# Reshaping a helical minibinder against a RelE/ParE toxin

An isoleucine at the very end of the target chain offers a binder both a hydrophobic side chain and backbone oxygens for hydrogen bonding. It marks one edge of a site built from helices and strands on a bacterial RelE/ParE family toxin, part of a type II toxin-antitoxin system.

Target sequence: MFTVIFHDEAEKEFTALPAAIRAKMARLLMKLEANPRQLREPDTKPLGNGLFEIRTMGADIARGIWVYQSGERIFLLRIFIKKSPKTPPAEIDQALRRLKEMQDEI

Starting minibinder, 69 residues: SRPARRKARLREAMRRSTELRFSVLHGMYVDAVQSGNLDLARRFGPKVIRARNKFINARRTEQEFLASQ

A model of the two together, with the target as the first chain:
């Protein structure tokens, strides 16, 4: 079993989600913690650079960018509302910067 | 020491993350009960309990580590 740990800014992004979407994301993150390998498309997919995307289903789609860490930990680096079919390169760059910050801190 | 500070920050992060998730799931459960959606409340109940337990365990682990310093 894994433990999801939010980057400080991802915590704020999660809290800022509309209530219905935030609830869906909370449930999805519990599934991620229980067994990330059992999540499949469309719930999760690789983004390259060791990053993965997790997404809520339905009319309003939120996405999270996450990565495996040692010790059965998962860093949740970024949460945002989908504005395009593909994850923009800027979101990947920001997630990588946040990963560096977390690895330097914890 | 630096390793002790990193361990403390990790435990704080785990407590905060589990607390946030429990808070959201608990609110959903309360909303389902208050709206009379008892089928939904039944489905959420076990999830809320597991999230609560994970938060309480993370909080206890953080407290014990800090007390040992």
């Amino acid at each position: 079993m894994f433990t999801v740990i939010f980057h400080d800014e991802a915590e704020k992004e999660f809290t800022a989600l509309p209530a219905a979407i935030r609830a869906k994301m909370a449930r999805l993150l519990m599934k991620l913690e229980a067994n990330p390998r059992q999540l499949r498309e469309p719930d999760t997919k690789p983004l390259g650079n060791g990053l993965f995307e997790i997404r809520t289903m339905g009319a309003d789609i939120a996405r999270g960018i996450w990565v495996y860490q040692s010790g059965e930990r998962i860093f949740l680096l970024r949460i945002f509302i989908k504005k395009s079919p593909k994850t923009p390169p800027a979101e990947i760059d920001q997630a990588l910067r946040r990963l560096k910050e977390m690895q330097d801190e914890i | 020491s630096r390793p002790a500070r990193r361990k403390a920050r990790l435990r704080e992060a785990m407590r905060r993350s589990t607390e946030l998730r429990f808070s959201v799931l608990h609110g959903m459960y309360v909303d389902a009960v208050q709206s009379g959606n008892l089928d939904l409340a039944r489905r959420f109940g076990p999830k809320v309990i597991r999230a609560r337990n994970k938060f309480i365990n993370a909080r206890r682990t953080e407290q014990e580590f800090l007390a040992s310093q």

All structures and binding effects here are computed predictions, and experiments might show something different. Each variant is compared with its parent sequence, the best design up to that point. Mutations are always in the binder.

## p.Arg16Tyr and p.Ala51Met

The variant carrying p.Arg16Tyr in helix 1 and p.Ala51Met in helix 2 ranks far lower than the start. In the parent sequence, Arg16 forms a salt bridge with target Glu11, and Ala51 rests against target Met30. The variant cannot be placed reliably on the target, so lost charge pairing and crowding near Met30 are only possible explanations.

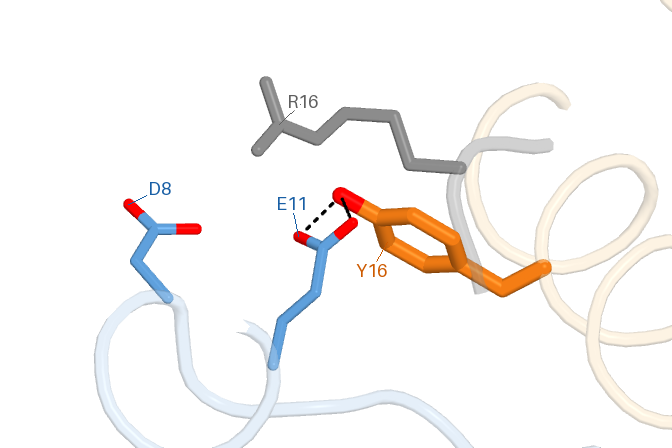
The p.Arg16Tyr site, with the old side chain in gray, the new one in orange, and target Asp8 and Glu11 in blue. Here and below, any dashes link polar atoms that lie close in one sampled model; some don't hold up in repeat predictions, and the text doesn't count them.

## p.Leu20Arg and p.Val24Tyr

With p.Leu20Arg and p.Val24Tyr in helix 1, the modelled interface deteriorates sharply. Leu20 normally lies against target Phe6, Glu11 and Phe14, and Val24 against target Phe14 and Arg22. No dependable binding arrangement emerges. A charge and a bulky ring may fit this largely aromatic patch poorly, though their effects cannot be separated.

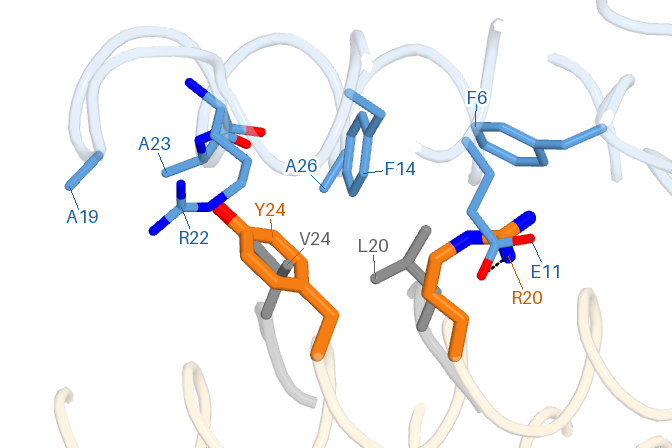
Mutations p.Leu20Arg and p.Val24Tyr beside target Phe6, Glu11, Phe14 and Arg22.

## p.Ala32Met

The helix 1 mutation p.Ala32Met comes out ahead in the prediction and is carried forward. Neither side chain makes a steady contact with the target. Elsewhere, binder Ser17 gains packing with target Ile5, while binder Leu25, Phe44 and Lys54 lose theirs with target Ala26, Arg27 and Thr3, respectively. These shifts do not explain the gain.

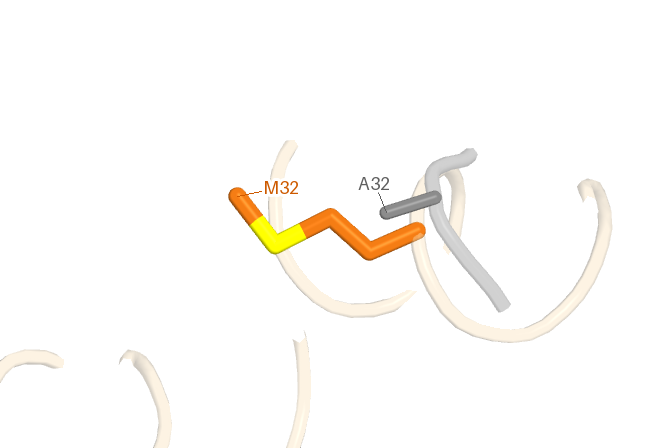
The p.Ala32Met site, with no target residue near enough to draw.

## p.Ala4Arg, p.Met28Leu and p.Lys54Ala

Combining p.Ala4Arg, p.Met28Leu and p.Lys54Ala leaves the variant far behind in the prediction. In helix 1, position 4 has no steady partner either way, and Leu28 keeps methionine's contact with target Ala23 but not Arg27. In helix 2, Ala54 gives up lysine's hydrogen bonds to target Thr3 and the Phe2 backbone, along with its salt bridge to Glu33. Losing that polar network is a plausible cause, but is not tested alone.

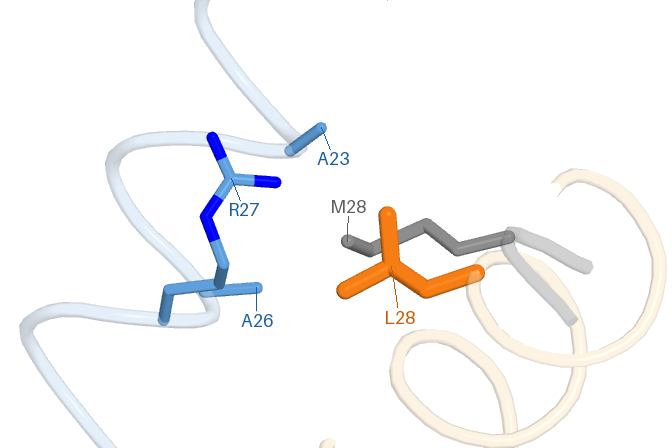
Mutation p.Met28Leu near target Ala23, Ala26 and Arg27.

## p.Leu25Gly

The modelled interface improves with p.Leu25Gly, which joins the parent sequence. Leucine at this helix 1 position leans on target Met30, whereas glycine hardly reaches it. Binder Phe44 now meets Met30, and binder Arg21 gains packing against target Phe6 and Glu33. Glycine usually destabilizes a helix, but removing the side chain here may let its neighbours settle closer.

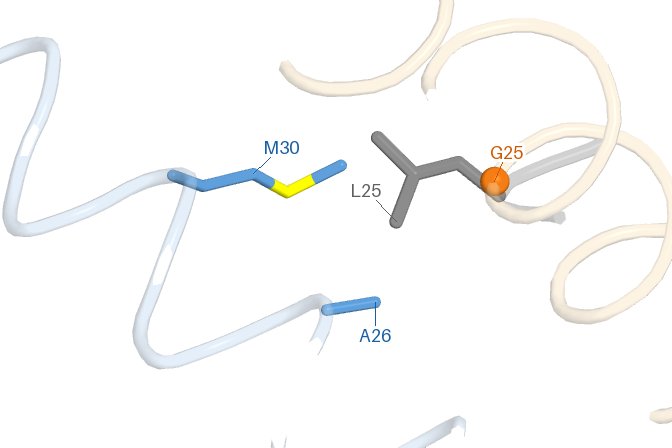
Mutation p.Leu25Gly opposite target Ala26 and Met30.

## p.Ala13Leu, p.Leu40Glu and p.Lys54Arg

Together, p.Ala13Leu, p.Leu40Glu and p.Lys54Arg rank higher, and all are kept. In helix 1, Leu13 nestles against target Ile5 and Ile106, which alanine only grazes. In helix 2, Glu40 forms a salt bridge with target Arg27, where leucine has no steady partner. Arg54 retains the links to target Glu33 and the Phe2 backbone while adding packing against Met1 and Glu33.

Binder Arg9 also gains a salt bridge to target Asp8 and loses its hydrogen bond to the Glu105 backbone. Both hydrophobic filling and charge pairing could contribute.

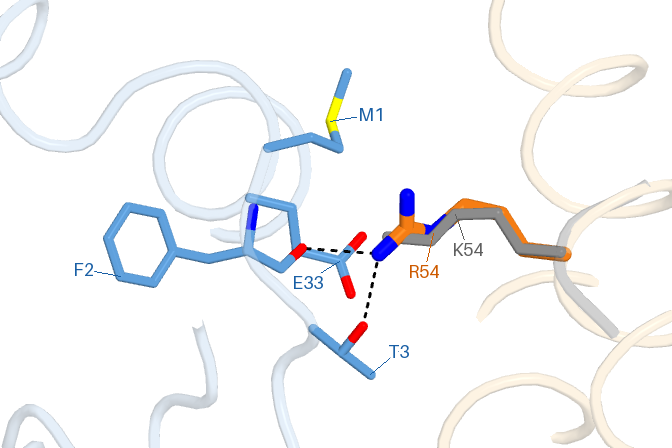
Mutation p.Lys54Arg among target Met1, Phe2, Thr3 and Glu33.

## p.Leu13Phe and p.Met28Trp

Introducing p.Leu13Phe and p.Met28Trp gives a variant that ranks far lower. Phe13 keeps target Ile5 and Ile106 and adds Asp8. Trp28 keeps target Ala23 and reaches Arg27, while the salt bridge from binder Glu40 to Arg27 disappears, as does binder Lys47's contact with target Met30. The larger rings touch more of the target, but may disturb nearby interactions.

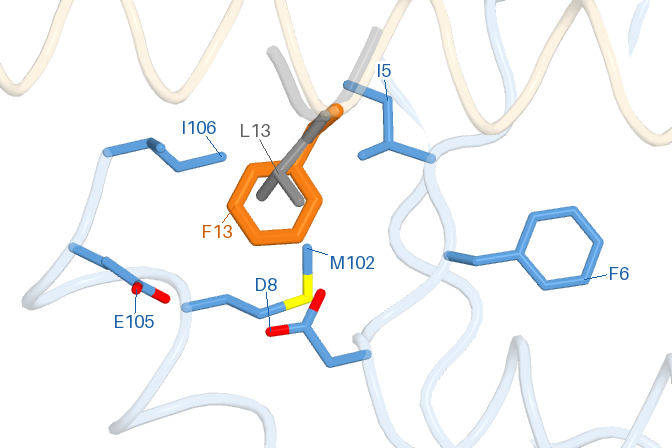
Mutation p.Leu13Phe with target residues including Ile5, Asp8 and Ile106.

## p.Leu10Phe, p.Leu13Met and p.Met28Arg

The helix 1 set p.Leu10Phe, p.Leu13Met and p.Met28Arg comes out far behind in the prediction. The binder adopts a different pose. Position 10 leaves target Arg73 and Ile106 for Phe14 and Arg22, and position 13 leaves target Ile5 and Ile106 for Phe6, Leu29 and Met30. Position 28 moves from target Ala23 to the target's C-terminal end. This suggests that the combination no longer supports the original fit.

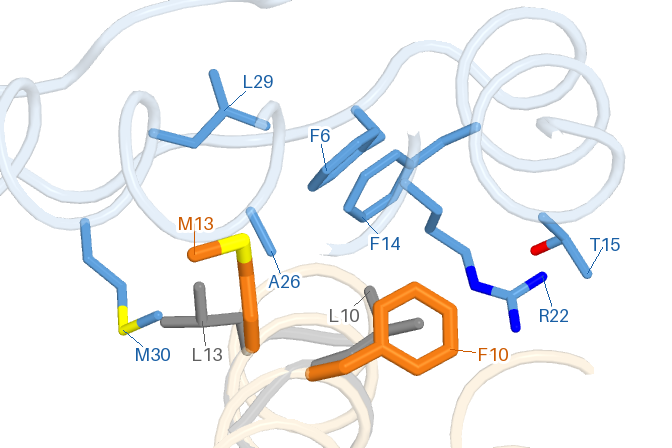
Mutations p.Leu13Met and p.Leu10Phe, with the old binder laid onto the new pose, near target Phe6, Phe14, Arg22, Leu29 and Met30.

## p.Arg6Met and p.Leu13Ser

Under p.Arg6Met and p.Leu13Ser, the modelled interface deteriorates greatly. Arg6, early in helix 1, hydrogen bonds to the backbone of target Gln103, Asp104 and Ile106. Methionine's side chain cannot donate such bonds and keeps only packing with Ile106. Small, polar Ser13 scarcely reaches target Ile5 and Ile106. Both changes plausibly loosen the hold on the target's tail.

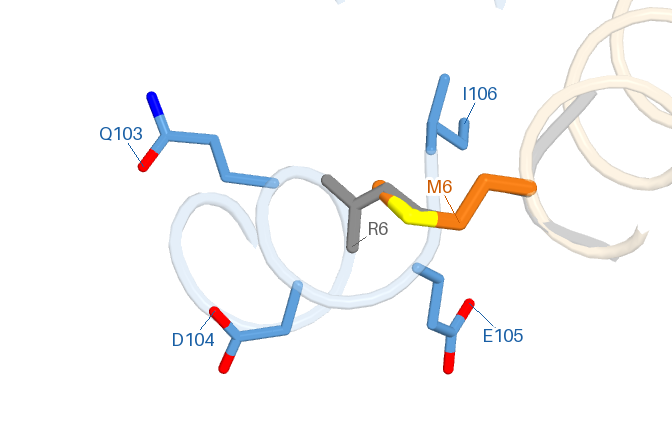
Mutation p.Arg6Met beside target Gln103, Asp104, Glu105 and Ile106.

## p.Glu40Trp

On its own, p.Glu40Trp ranks lower than the parent sequence. The salt bridge with target Arg27 gives way to a glancing contact from the indole. Although binder Leu20 regains contact with target Phe6, a complementary charge appears more useful here than aromatic bulk.

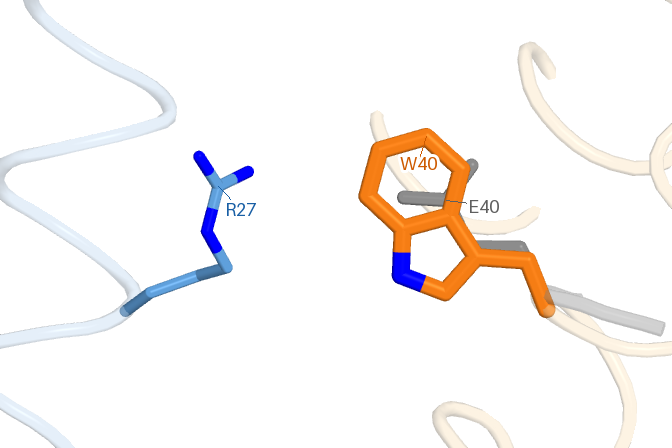
Mutation p.Glu40Trp next to target Arg27.

## p.Met28Leu and p.Lys47Glu

The pair p.Met28Leu and p.Lys47Glu comes out about level in the prediction and is not retained. Leu28 contacts target Ala23 as methionine does. In helix 2, Lys47 lies against target Met30, whereas Glu47 only skims Arg27, Met30 and Lys31. Among other shifts, binder Arg54 loses its salt bridge to target Glu33, while binder Arg9 and Val24 gain packing with target Ile106 and Ala23, respectively. Gains and losses may cancel.

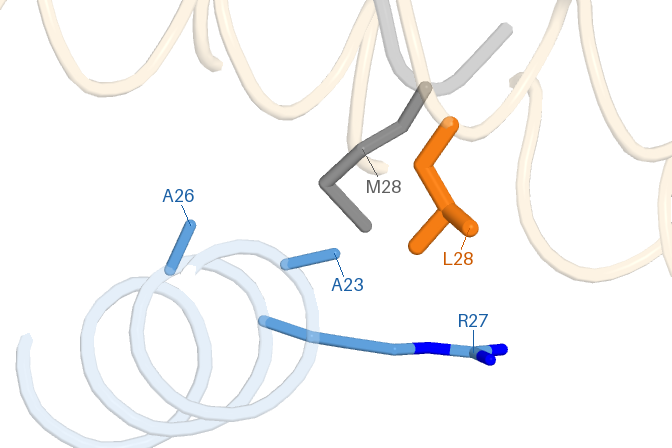
Mutation p.Met28Leu facing target Ala23, Ala26 and Arg27.

## p.Arg16Ala and p.Lys47Arg

With p.Arg16Ala and p.Lys47Arg, the variant falls behind in the prediction. Ala16 forfeits arginine's salt bridges to target Asp8 and Glu11. Arg47 preserves the contact with target Met30 but brings its positive charge close to target Arg27. Lost attraction, added repulsion or both could be responsible.

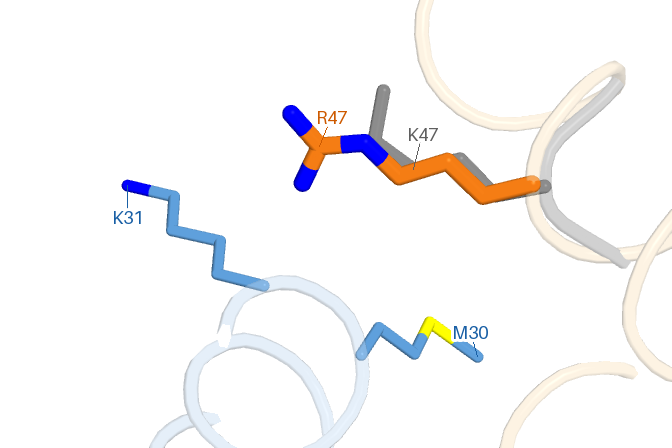
Mutation p.Lys47Arg near target Met30 and Lys31.

## p.Arg11Leu

The ranking is essentially unchanged by p.Arg11Leu, and the parent sequence stays as it is. Neither residue at this helix 1 position engages the target steadily, which fits the indifference to losing a charge.

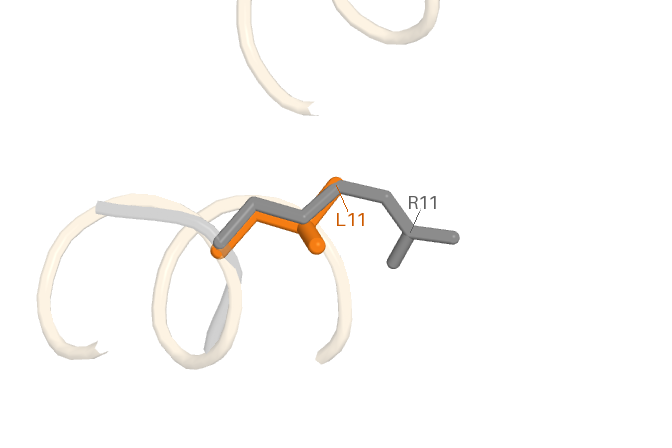
The p.Arg11Leu site, too far from the target for any of its residues to appear.

## p.Arg6Gln and p.Arg54Leu

Pairing p.Arg6Gln with p.Arg54Leu makes the modelled interface deteriorate. Gln6 still bonds to the backbone of target Asp104, but not to Gln103 or Ile106. Leu54 loses the hydrogen bond to target Phe2 and the salt bridge to Glu33, while binder Arg50 picks up target Met1. Polar anchoring thins at both positions, which probably accounts for the decline.

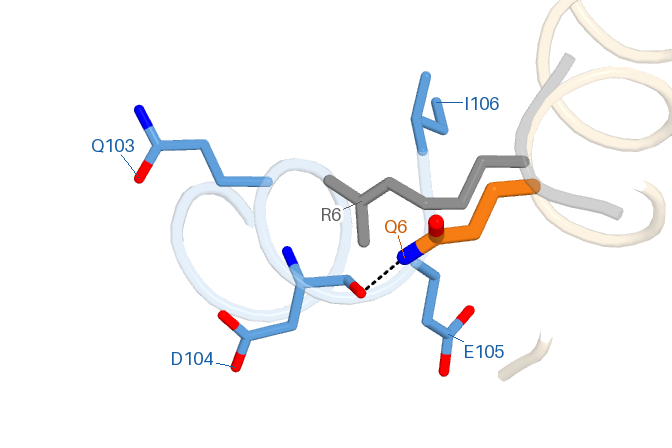
Mutation p.Arg6Gln alongside target Gln103 through Ile106.

## p.Arg21Leu and p.Arg54Lys

The variant with p.Arg21Leu and p.Arg54Lys ranks higher and becomes the parent sequence. In helix 1, Arg21 bonds to the target Val4 backbone, pairs with Glu33 and touches Phe6 and Leu29. Leu21 instead sits against target Ala26, Leu29 and Met30, a nonpolar surface that should suit it. The restored Lys54 keeps the links to target Phe2 and Glu33, and trades packing with Met1 and Glu33 for packing and a hydrogen bond with Thr3. Either mutation could supply the benefit.

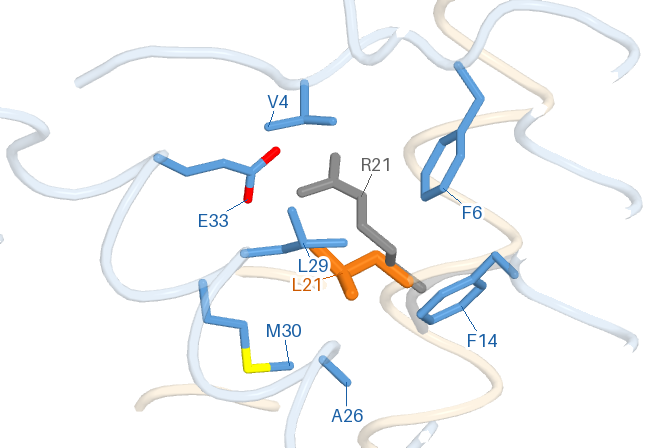
Mutation p.Arg21Leu amid target Val4, Phe6, Ala26, Leu29, Met30 and Glu33.

## p.Leu21Tyr

The single mutation p.Leu21Tyr comes out behind in the prediction. Tyrosine keeps target Leu29 and Met30, loses Ala26 and extends to Val4 and Glu33, while binder Lys54 loses its packing with target Thr3. Compact leucine seems to match this surface better than a long, rigid ring with a polar tip.

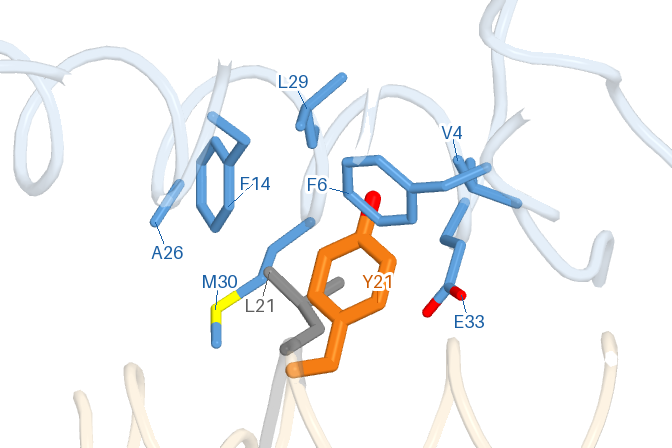
Mutation p.Leu21Tyr with target Val4, Ala26, Leu29, Met30 and Glu33 around it.

## p.Met14Val

The modelled interface holds about steady with p.Met14Val, which is not carried forward. Met14 in helix 1 spans target strand residues Thr3 and Ile5, whereas valine reaches only Ile5. The Thr3 contact from this position therefore appears dispensable.

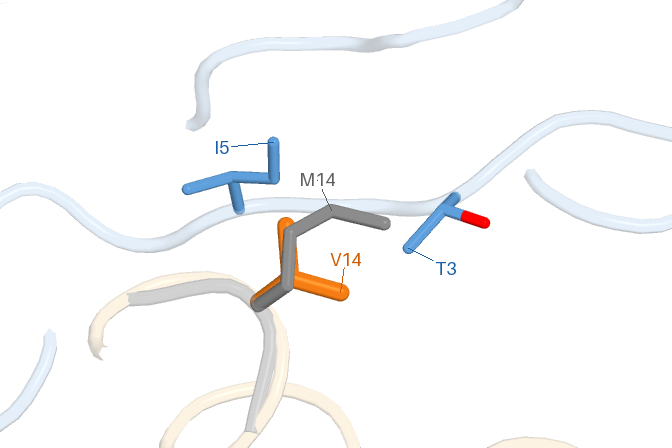
Mutation p.Met14Val beside target Thr3 and Ile5.

## The resulting design and what the target favors

The best design is the variant made with p.Arg21Leu and p.Arg54Lys. It ranks far higher than the start and has a confidently predicted interface. Relative to the start, it carries p.Ala13Leu, p.Arg21Leu, p.Leu25Gly, p.Ala32Met and p.Leu40Glu, with position 54 back at lysine.

Final sequence: SRPARRKARLRELMRRSTELLFSVGHGMYVDMVQSGNLDEARRFGPKVIRARNKFINARRTEQEFLASQ

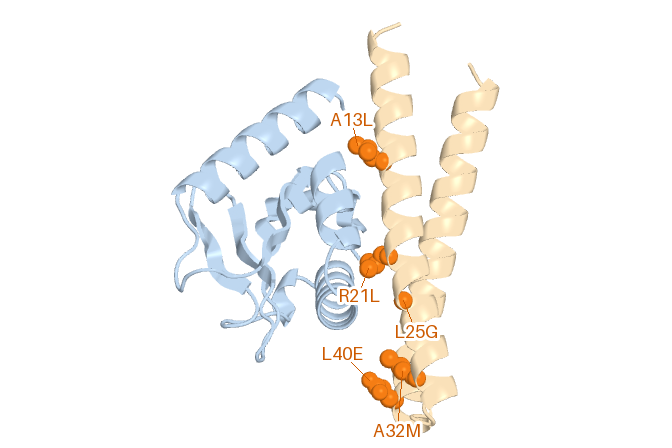
The final complex, with the target in pale blue, the binder in pale orange and side chains that differ from the start as orange spheres.

The predictions favor a stripe of medium-sized aliphatic side chains along binder helix 1. Leu10 and Leu13 cover target Ile106, with Leu13 also meeting Ile5. Leu20 and Val24 share target Phe14, and Leu21 fits target Ala26, Leu29 and Met30. Glycine is preferred to leucine at position 25, and methionine to alanine at 32, the latter without an evident contact to explain it.

Around that stripe, the predictions favor complementary polar groups: arginine at 6 for the target's C-terminal backbone, arginine at 16 for target Asp8 and Glu11, glutamate at 40 for target Arg27, and lysine or arginine at 54 for target Glu33 and the Phe2 backbone. Binder Ser17 adds a hydrogen bond to the target Phe6 backbone. Position 11 tolerates leucine, and position 14 tolerates valine.

The clearest things to avoid are tyrosine at 21 and tryptophan at 40, each tested alone. On the less direct evidence of combined mutations, the predictions also disfavor removing the basic anchors, making position 13 or 20 polar, and crowding helix 1's binding face with aromatic rings.